Side-chain edits in a minibinder against a DUF1697 protein

The target was a DUF1697 domain-containing protein from Bacteroidota. Its site spanned strands, loops and helices, mixing hydrophobic side chains with polar ones and exposed backbone. All structures and outcomes described here were computed, and none was measured in an experiment.

Target sequence: MSLYIVFLRAVNVSGKNIIKMQALKDVLQEAGFGEVKTYIQSGNLLLNSNLNAPELGRQIKALIAAVFQLDIEVFVRSREALQQALDQCPYGEDCAPNKVFVTFLDREPEKALLEALQAIDHKGEVFAVRGAVLYFYLPEGMAKSKMSNNYFESRLKLKATGRNVNTVKKMLELAE

Starting binder, 72 residues: GLSEKEKDDLLDKNSWMAFSGDMMAWENGEKGIKKAEKELKKEASELSPAEEKYLLKLIKELIKGLRENYGN

Computed backbone of the complex, before any changes:
């Protein structure tokens, strides 16, 4: 059995994609995923499975569709992969941590699409990609920025879900 | 008024801001909810009037959800 962190795209946002986290926890435990932990209502899970990460993601997605009638993108990372994502974050002590975002991608971006995105002037806002993880820093906050899950998904033609770096740290803390 | 694309983009941005508010509510209950609401409204006030109006609607729904999950 391996310990996984699971992020759900856009669950419980402003009255959309409503899933009661206790109900999700119960459904997953009944399906055999052992003791499931959740953190906050935003679709952050900790669970054990004998499945590999892609198979786990497909099963969770299918289960959510069957039980809750919602089509939710599911992002699965081992504890080790999540720690590596945190360790490789290029925005360190001179960046306010609540303004640093870690975005999990469902695939490594195509080189040509990434180069085109990098050529765009983001007006002092910066991002970096390391494998299937995209990092960005918004010193002036999210509301005025073009950077978002929608933006990166559209530009890179992939699926994405972001968390601030503090949520990633908390999930690693809960994993121990 | 806002186009449907502009509304969808604000909803997506609100989901990112929601993580901070969700964290504050989980850690601090009503105190955290009030702090999150203040911070989110401050960000909204920096947008155009039409964008602010729509984002305040999204914030209201977010805060309602936080109170239902963490307020009592």
């Amino acid at each position: 059995m391996s310990l996984y962190i699971v992020f759900l795209r856009a669950v419980n946002v402003s009255g959309k994609n409503i899933i009661k986290m206790q109900a999700l926890k119960d459904v997953l435990q009944e399906a055999g995923f052992g003791e499931v932990k959740t953190y906050i209502q935003s679709g952050n899970l900790l669970l054990n499975s004998n499945l590999n990460a892609p198979e786990l993601g497909r099963q969770i997605k299918a289960l959510i569709a069957a039980v809750f009638q919602l089509d939710i993108e599911v992002f699965v990372r081992s504890r080790e992969a999540l720690q590596q994502a945190l360790d490789q974050c290029p925005y360190g002590e001179d960046c306010a941590p609540n303004k640093v975002f870690v975005t999990f991608l469902d695939r490594e971006p195509e080189k040509a699409l990434l180069e085109a995105l990098q050529a765009i002037d983001h007006k002092g806002e910066v991002f970096a990609v390391r494998g299937a993880v995209l990092y960005f820093y918004l010193p002036e906050g999210m509301a005025k920025s073009k950077m978002s899950n929608n933006y990166f998904e559209s530009r890179l033609k992939l699926k994405a879900t972001g968390r601030n770096v503090n949520t990633v740290k908390k999930m690693l803390e809960l994993a121990e | 008024g806002l186009s449907e694309k502009e509304k969808d983009d604000l909803l997506d941005k609100n989901s990112w801001m929601a993580f901070s508010g969700d964290m504050m509510a989980w850690e601090n209950g009503e105190k955290g909810i009030k702090k999150a609401e203040k911070e989110l409204k401050k960000e909204a006030s920096e947008l155009s009037p039409a964008e602010e109006k729509y984002l305040l609607k999204l914030i209201k729904e977010l805060i309602k959800g936080l109170r239902e999950n963490y307020g009592n």

The binder's first helix made most of the starting contacts, running from target Asn150 past Phe101 and Met142 to Tyr39. Its second helix and a loop lay near target Ala143, and its third helix met target Ser14 and Gln41. Each step edited the best design so far, called the baseline, and was compared with it.

The first step, Ser20→Glu, left predicted affinity about the same. Serine on the first helix had only grazed target Asn164, whereas the longer glutamate rested against target Asn98. The new contact brought no clear benefit, and the baseline kept serine.

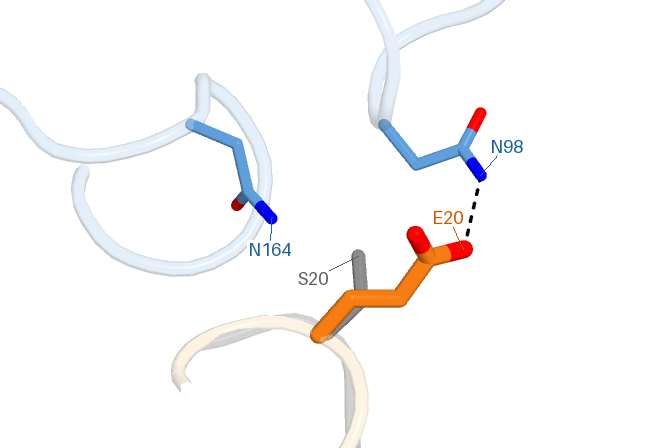
Ser20→Glu beside target Asn98 and Asn164, with the old side chain in gray, the new one in orange and target residues in blue. These views use one predicted model apiece and draw its polar contacts as dashes; a bond that most other predictions lack is treated as absent in the text.

With Leu47→Lys, predicted affinity decreased. This loop leucine had packed against target Ala143, and the lysine variant could not be placed reliably on the target. A charge may be unwelcome at that nonpolar contact, though there was no dependable structure to check this against. The edit was dropped.

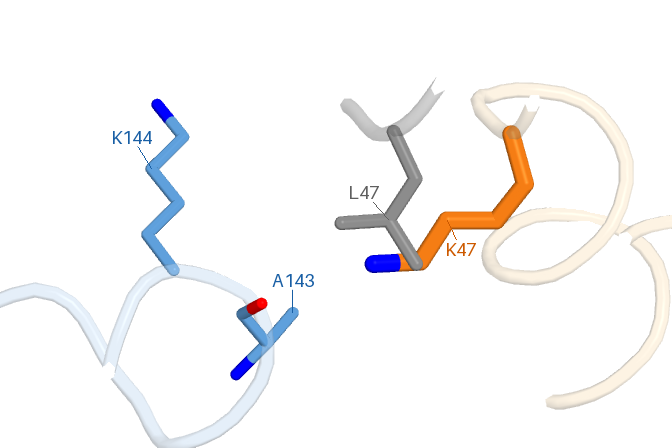
Leu47→Lys near target Ala143 and Lys144.

Leu47→Phe/Gly65→Met produced a predicted gain and became the baseline. Phenylalanine kept the contact with target Ala143 and reached Met142 as well. On the third helix, glycine had hardly met target Gln41, while methionine lay against both Gln41 and Asn12. The added packing plausibly outweighed losses elsewhere, including the salt bridge from binder Asp12 to target Arg9, but neither edit could be credited separately.

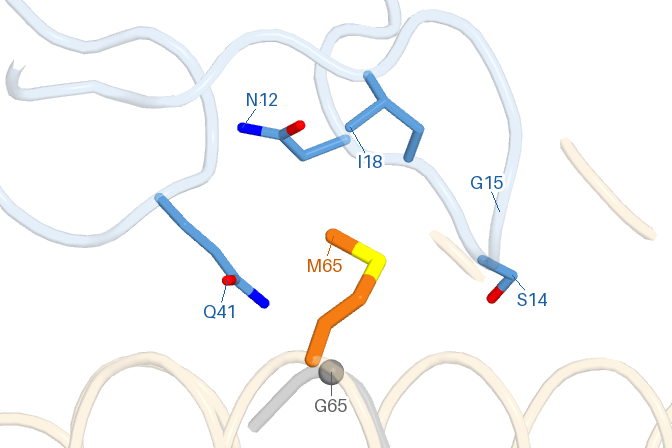
Gly65→Met among target Asn12, Ser14, Gly15, Ile18 and Gln41.

The modelled interaction got weaker with Asp8→Gln/Trp16→Val, both on the first helix. Aspartate had hydrogen-bonded to target Asn150, and glutamine did so through its own backbone. Tryptophan had covered target Phe101, Phe136, Met142, Asn149 and Gly162, whereas valine reached only Phe101 and Met142. Valine's poor fit to helices or the altered bond at position 8 might have been responsible. Neither edit was kept.

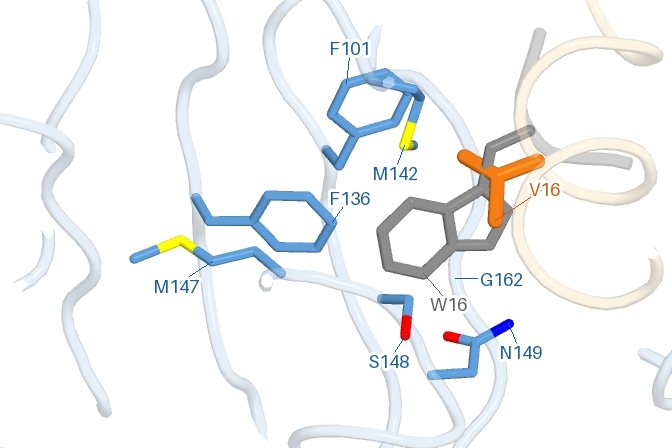
Trp16→Val facing target Phe101, Phe136, Met142 and their neighbours.

Phe19→Gln brought a large predicted gain and was carried forward. Phenylalanine, in the first helix, had leaned on target Ser42, Gly162 and Arg163. Glutamine still packed against Arg163 and also hydrogen-bonded to the backbone of Gly162 and Asn164. An amide can both donate and accept hydrogen bonds, so it probably satisfied backbone groups that a phenyl ring could only cover.

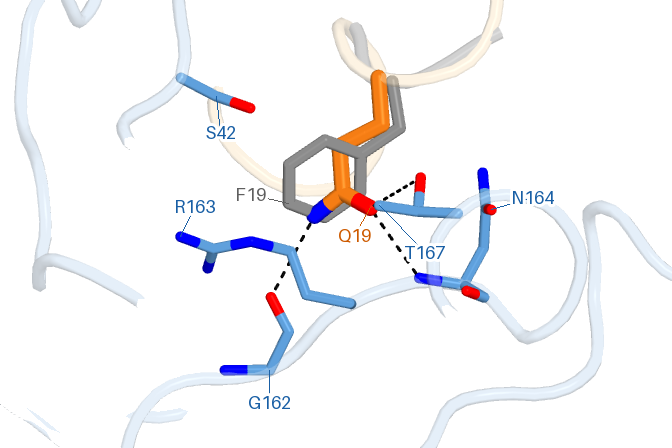
Phe19→Gln with target Ser42, Gly162, Arg163, Asn164 and Thr167.

Met23→Ile was expected to hurt, so methionine stayed. From farther along the first helix, it had packed against target Tyr39, Ile40 and Asn166, all of which isoleucine merely brushed. Both residues are hydrophobic, but the shorter, branched isoleucine apparently lacked the reach.

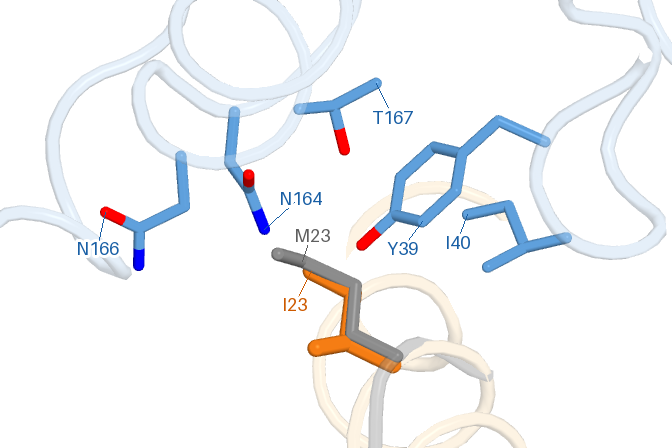
Met23→Ile near target Tyr39, Ile40 and Asn166.

Trp16→Gly/Trp26→Lys made little difference to predicted affinity, and the baseline stood. Glycine gave up nearly all the packing at position 16, while lysine lay against target Tyr39 and Ile40 as Trp26 had. Binder Asp12 regained its salt bridge to target Arg9, and binder Glu43 bonded to the backbone of target Met142. Either the other changes compensated, or the large ring at position 16 was worth less than its contacts suggested.

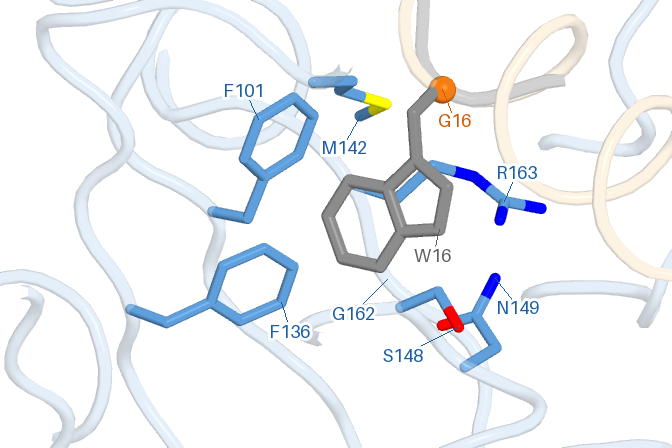
Trp16→Gly opposite target Phe101, Phe136, Met142 and Gly162.

Predicted affinity increased with Trp16→Leu, which entered the baseline. Leucine held on to target Phe101, Met142 and Gly162, added Ser148, and let go of Phe136, Asn149 and Arg163. Binder Ser20 gained a hydrogen bond to target Asn164. The Asp12 salt bridge also returned, but it had done so with valine and glycine too, so it was unlikely to be the whole explanation. A medium-sized, helix-friendly residue may have let the helix settle while preserving the central hydrophobic contact.

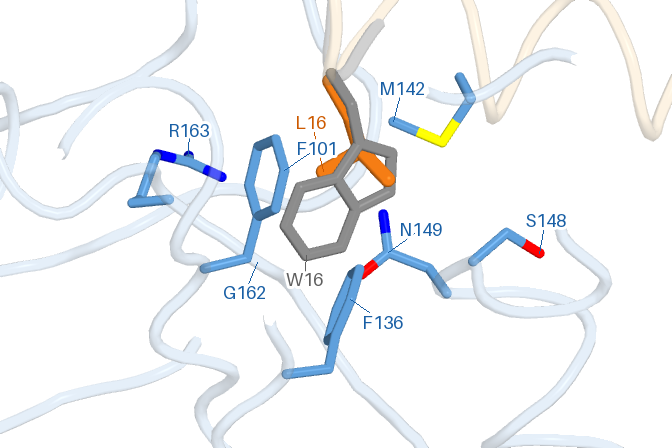
Trp16→Leu with target Phe101, Phe136, Met142, Ser148 and Gly162.

Leu11→Met/Asp12→Glu gave a predicted loss and was set aside. Methionine touched target Val13 and Lys16, just as leucine had. Next to it on the first helix, glutamate kept the salt bridge to target Arg9 and a hydrogen bond to Asn149, but lost aspartate's bonds to Ser148 and to the backbone of Asn149 and Asn150. The longer acid probably fitted this polar cluster less well, although the methionine could have contributed.

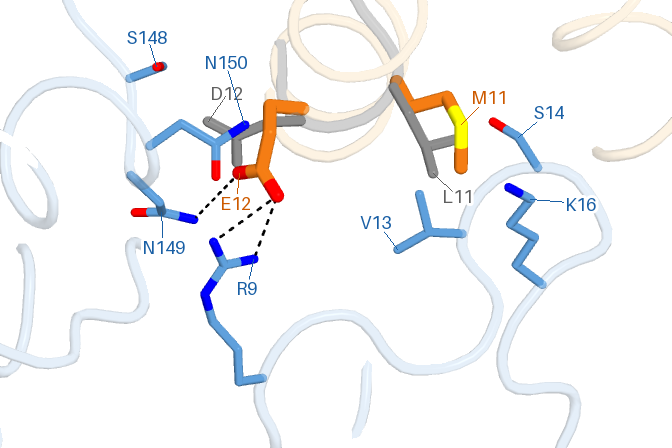
Leu11→Met/Asp12→Glu alongside target Arg9, Val13, Lys16, Ser148, Asn149 and Asn150.

Gln19→Phe/Met65→His weakened the modelled interaction, leaving the baseline unchanged. Restoring phenylalanine removed the hydrogen bonds to the backbone of target Gly162 and Asn164. Histidine preserved the packing on target Asn12 and Gln41 and added a hydrogen bond to Gln41. Given the earlier single edit at position 19, losing glutamine was the likelier cause, and the effect of histidine remained unresolved.

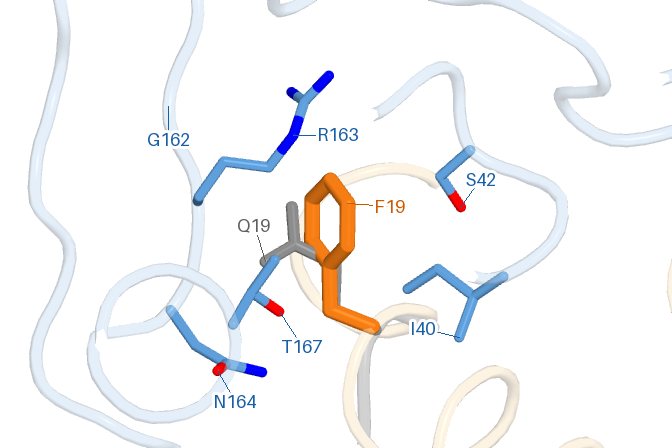
Gln19→Phe beside target Ser42, Gly162, Arg163 and Asn164.

After Tyr70→Phe, predicted affinity was essentially level. This third-helix tyrosine had hydrogen-bonded to the backbone of target Gln41, while phenylalanine, lacking the hydroxyl, packed against Ile40 and Gln41. The exchange seemed roughly even, and tyrosine was retained.

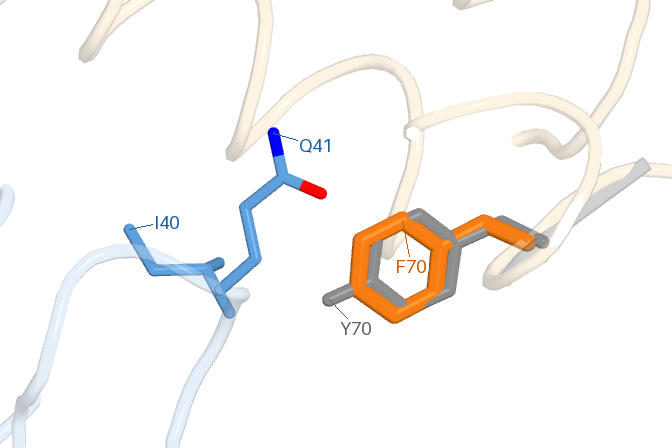
Tyr70→Phe next to target Ile40 and Gln41.

Leu16→Phe/Met23→Leu lowered predicted affinity and was not adopted. Phenylalanine added target Phe136 and Asn149 to the contacts at position 16, while leucine at position 23 kept target Tyr39 but lost Asn166. Renewed bulk at 16 and shorter reach at 23 would each agree with earlier steps, and this pair did not separate them.

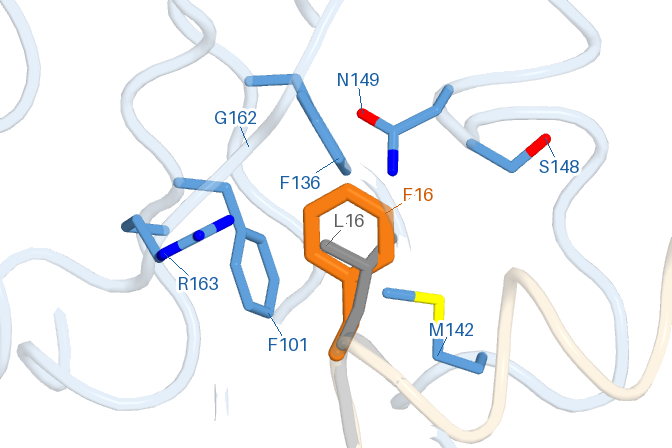
Leu16→Phe among target Phe101, Phe136, Met142 and Asn149.

Asp8→Pro/Leu11→His caused a large predicted loss and was discarded. Aspartate had bonded to target Asn150 and leucine had rested on Val13 and Lys16, but the variant gave no trustworthy bound arrangement to compare. Proline lacks the backbone NH that a helix uses for hydrogen bonding and may have distorted the first helix. The more polar histidine may also have been a poor substitute for leucine.

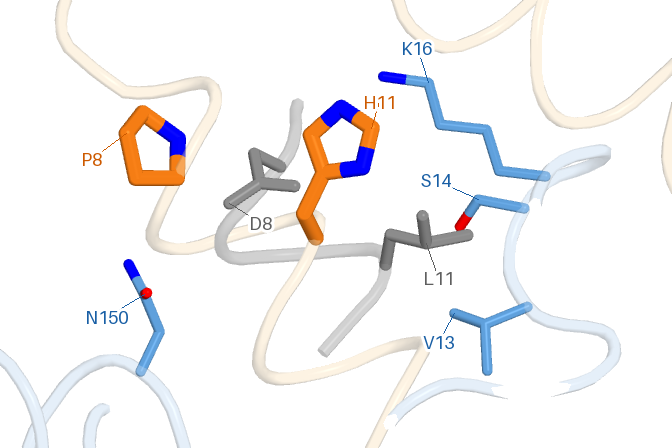
Asp8→Pro/Leu11→His with target Val13, Ser14, Lys16 and Asn150.

Glu61→Val was expected neither to help nor to hurt. Both side chains lay against target Ser14 from the third helix, which suggested that this contact did not depend on charge. Glutamate stayed in the baseline.

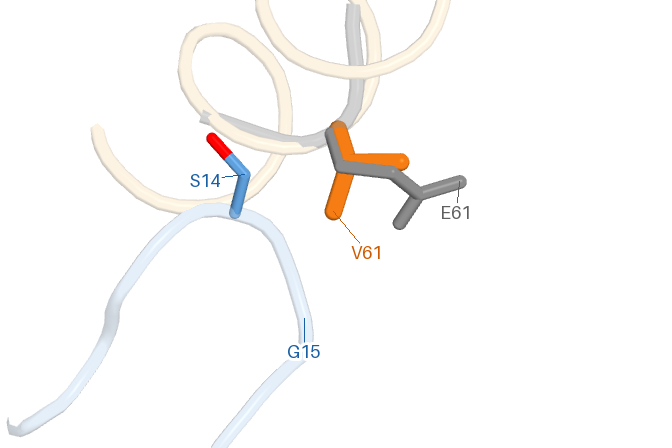
Glu61→Val beside target Ser14 and Gly15.

Asp12→Leu decreased predicted affinity, so aspartate remained. Leucine could form neither the salt bridge to target Arg9 nor the side-chain hydrogen bonds around Ser148, Asn149 and Asn150, and it made only glancing contact there. Binder Asp9 also switched its hydrogen bond from target Asn150 to Ser148. A polar network had apparently been given up with little packing in return.

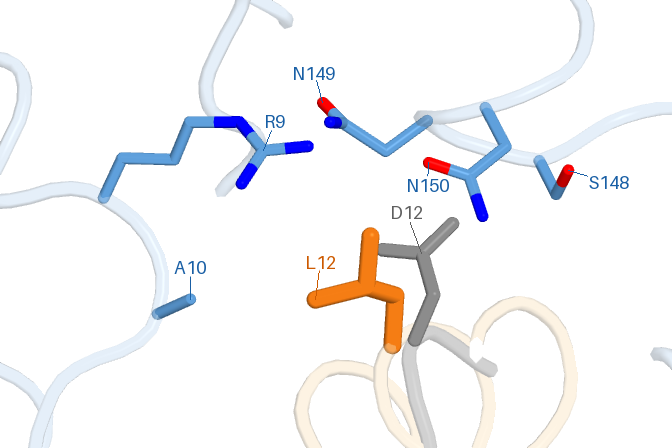
Asp12→Leu near target Arg9, Ala10, Ser148, Asn149 and Asn150.

The best design overall carried Trp16→Leu/Phe19→Gln/Leu47→Phe/Gly65→Met. Its predicted affinity was far higher than that of the start, and its interface was modelled with confidence.

Final sequence: GLSEKEKDDLLDKNSLMAQSGDMMAWENGEKGIKKAEKELKKEASEFSPAEEKYLLKLIKELIKMLRENYGN

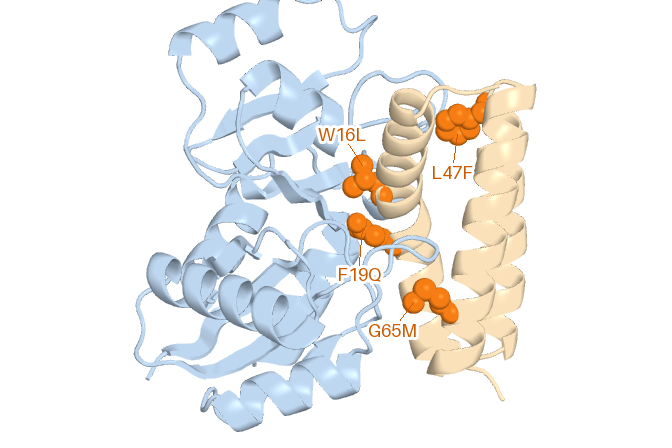
The whole final complex, with the target in pale blue, the binder in pale orange and the side chains that differ from the start as orange spheres.

The predictions favored a binder whose first helix carried the interface with a mix of polar and hydrophobic side chains. The clearest preference was for glutamine at binder position 19, bonding to the backbone of target Gly162 and Asn164. Position 12 suited a short acid, aspartate, facing target Arg9 and Ser148 through Asn150. Position 16 did best with a medium-sized leucine against target Phe101 and Met142, and position 23 with a long, flexible methionine reaching Tyr39 and Asn166. Outside that helix, binder Phe47 and Met65 were favored as a pair, while positions 20, 61 and 70 tolerated the alternatives tried.

The predictions argued against phenylalanine at binder position 19, leucine at 12, isoleucine at 23 and lysine at 47, and they preferred leucine to the bulk of tryptophan at 16. On the less certain evidence of paired edits, they also disfavored a longer acid at 12 and proline within the first helix.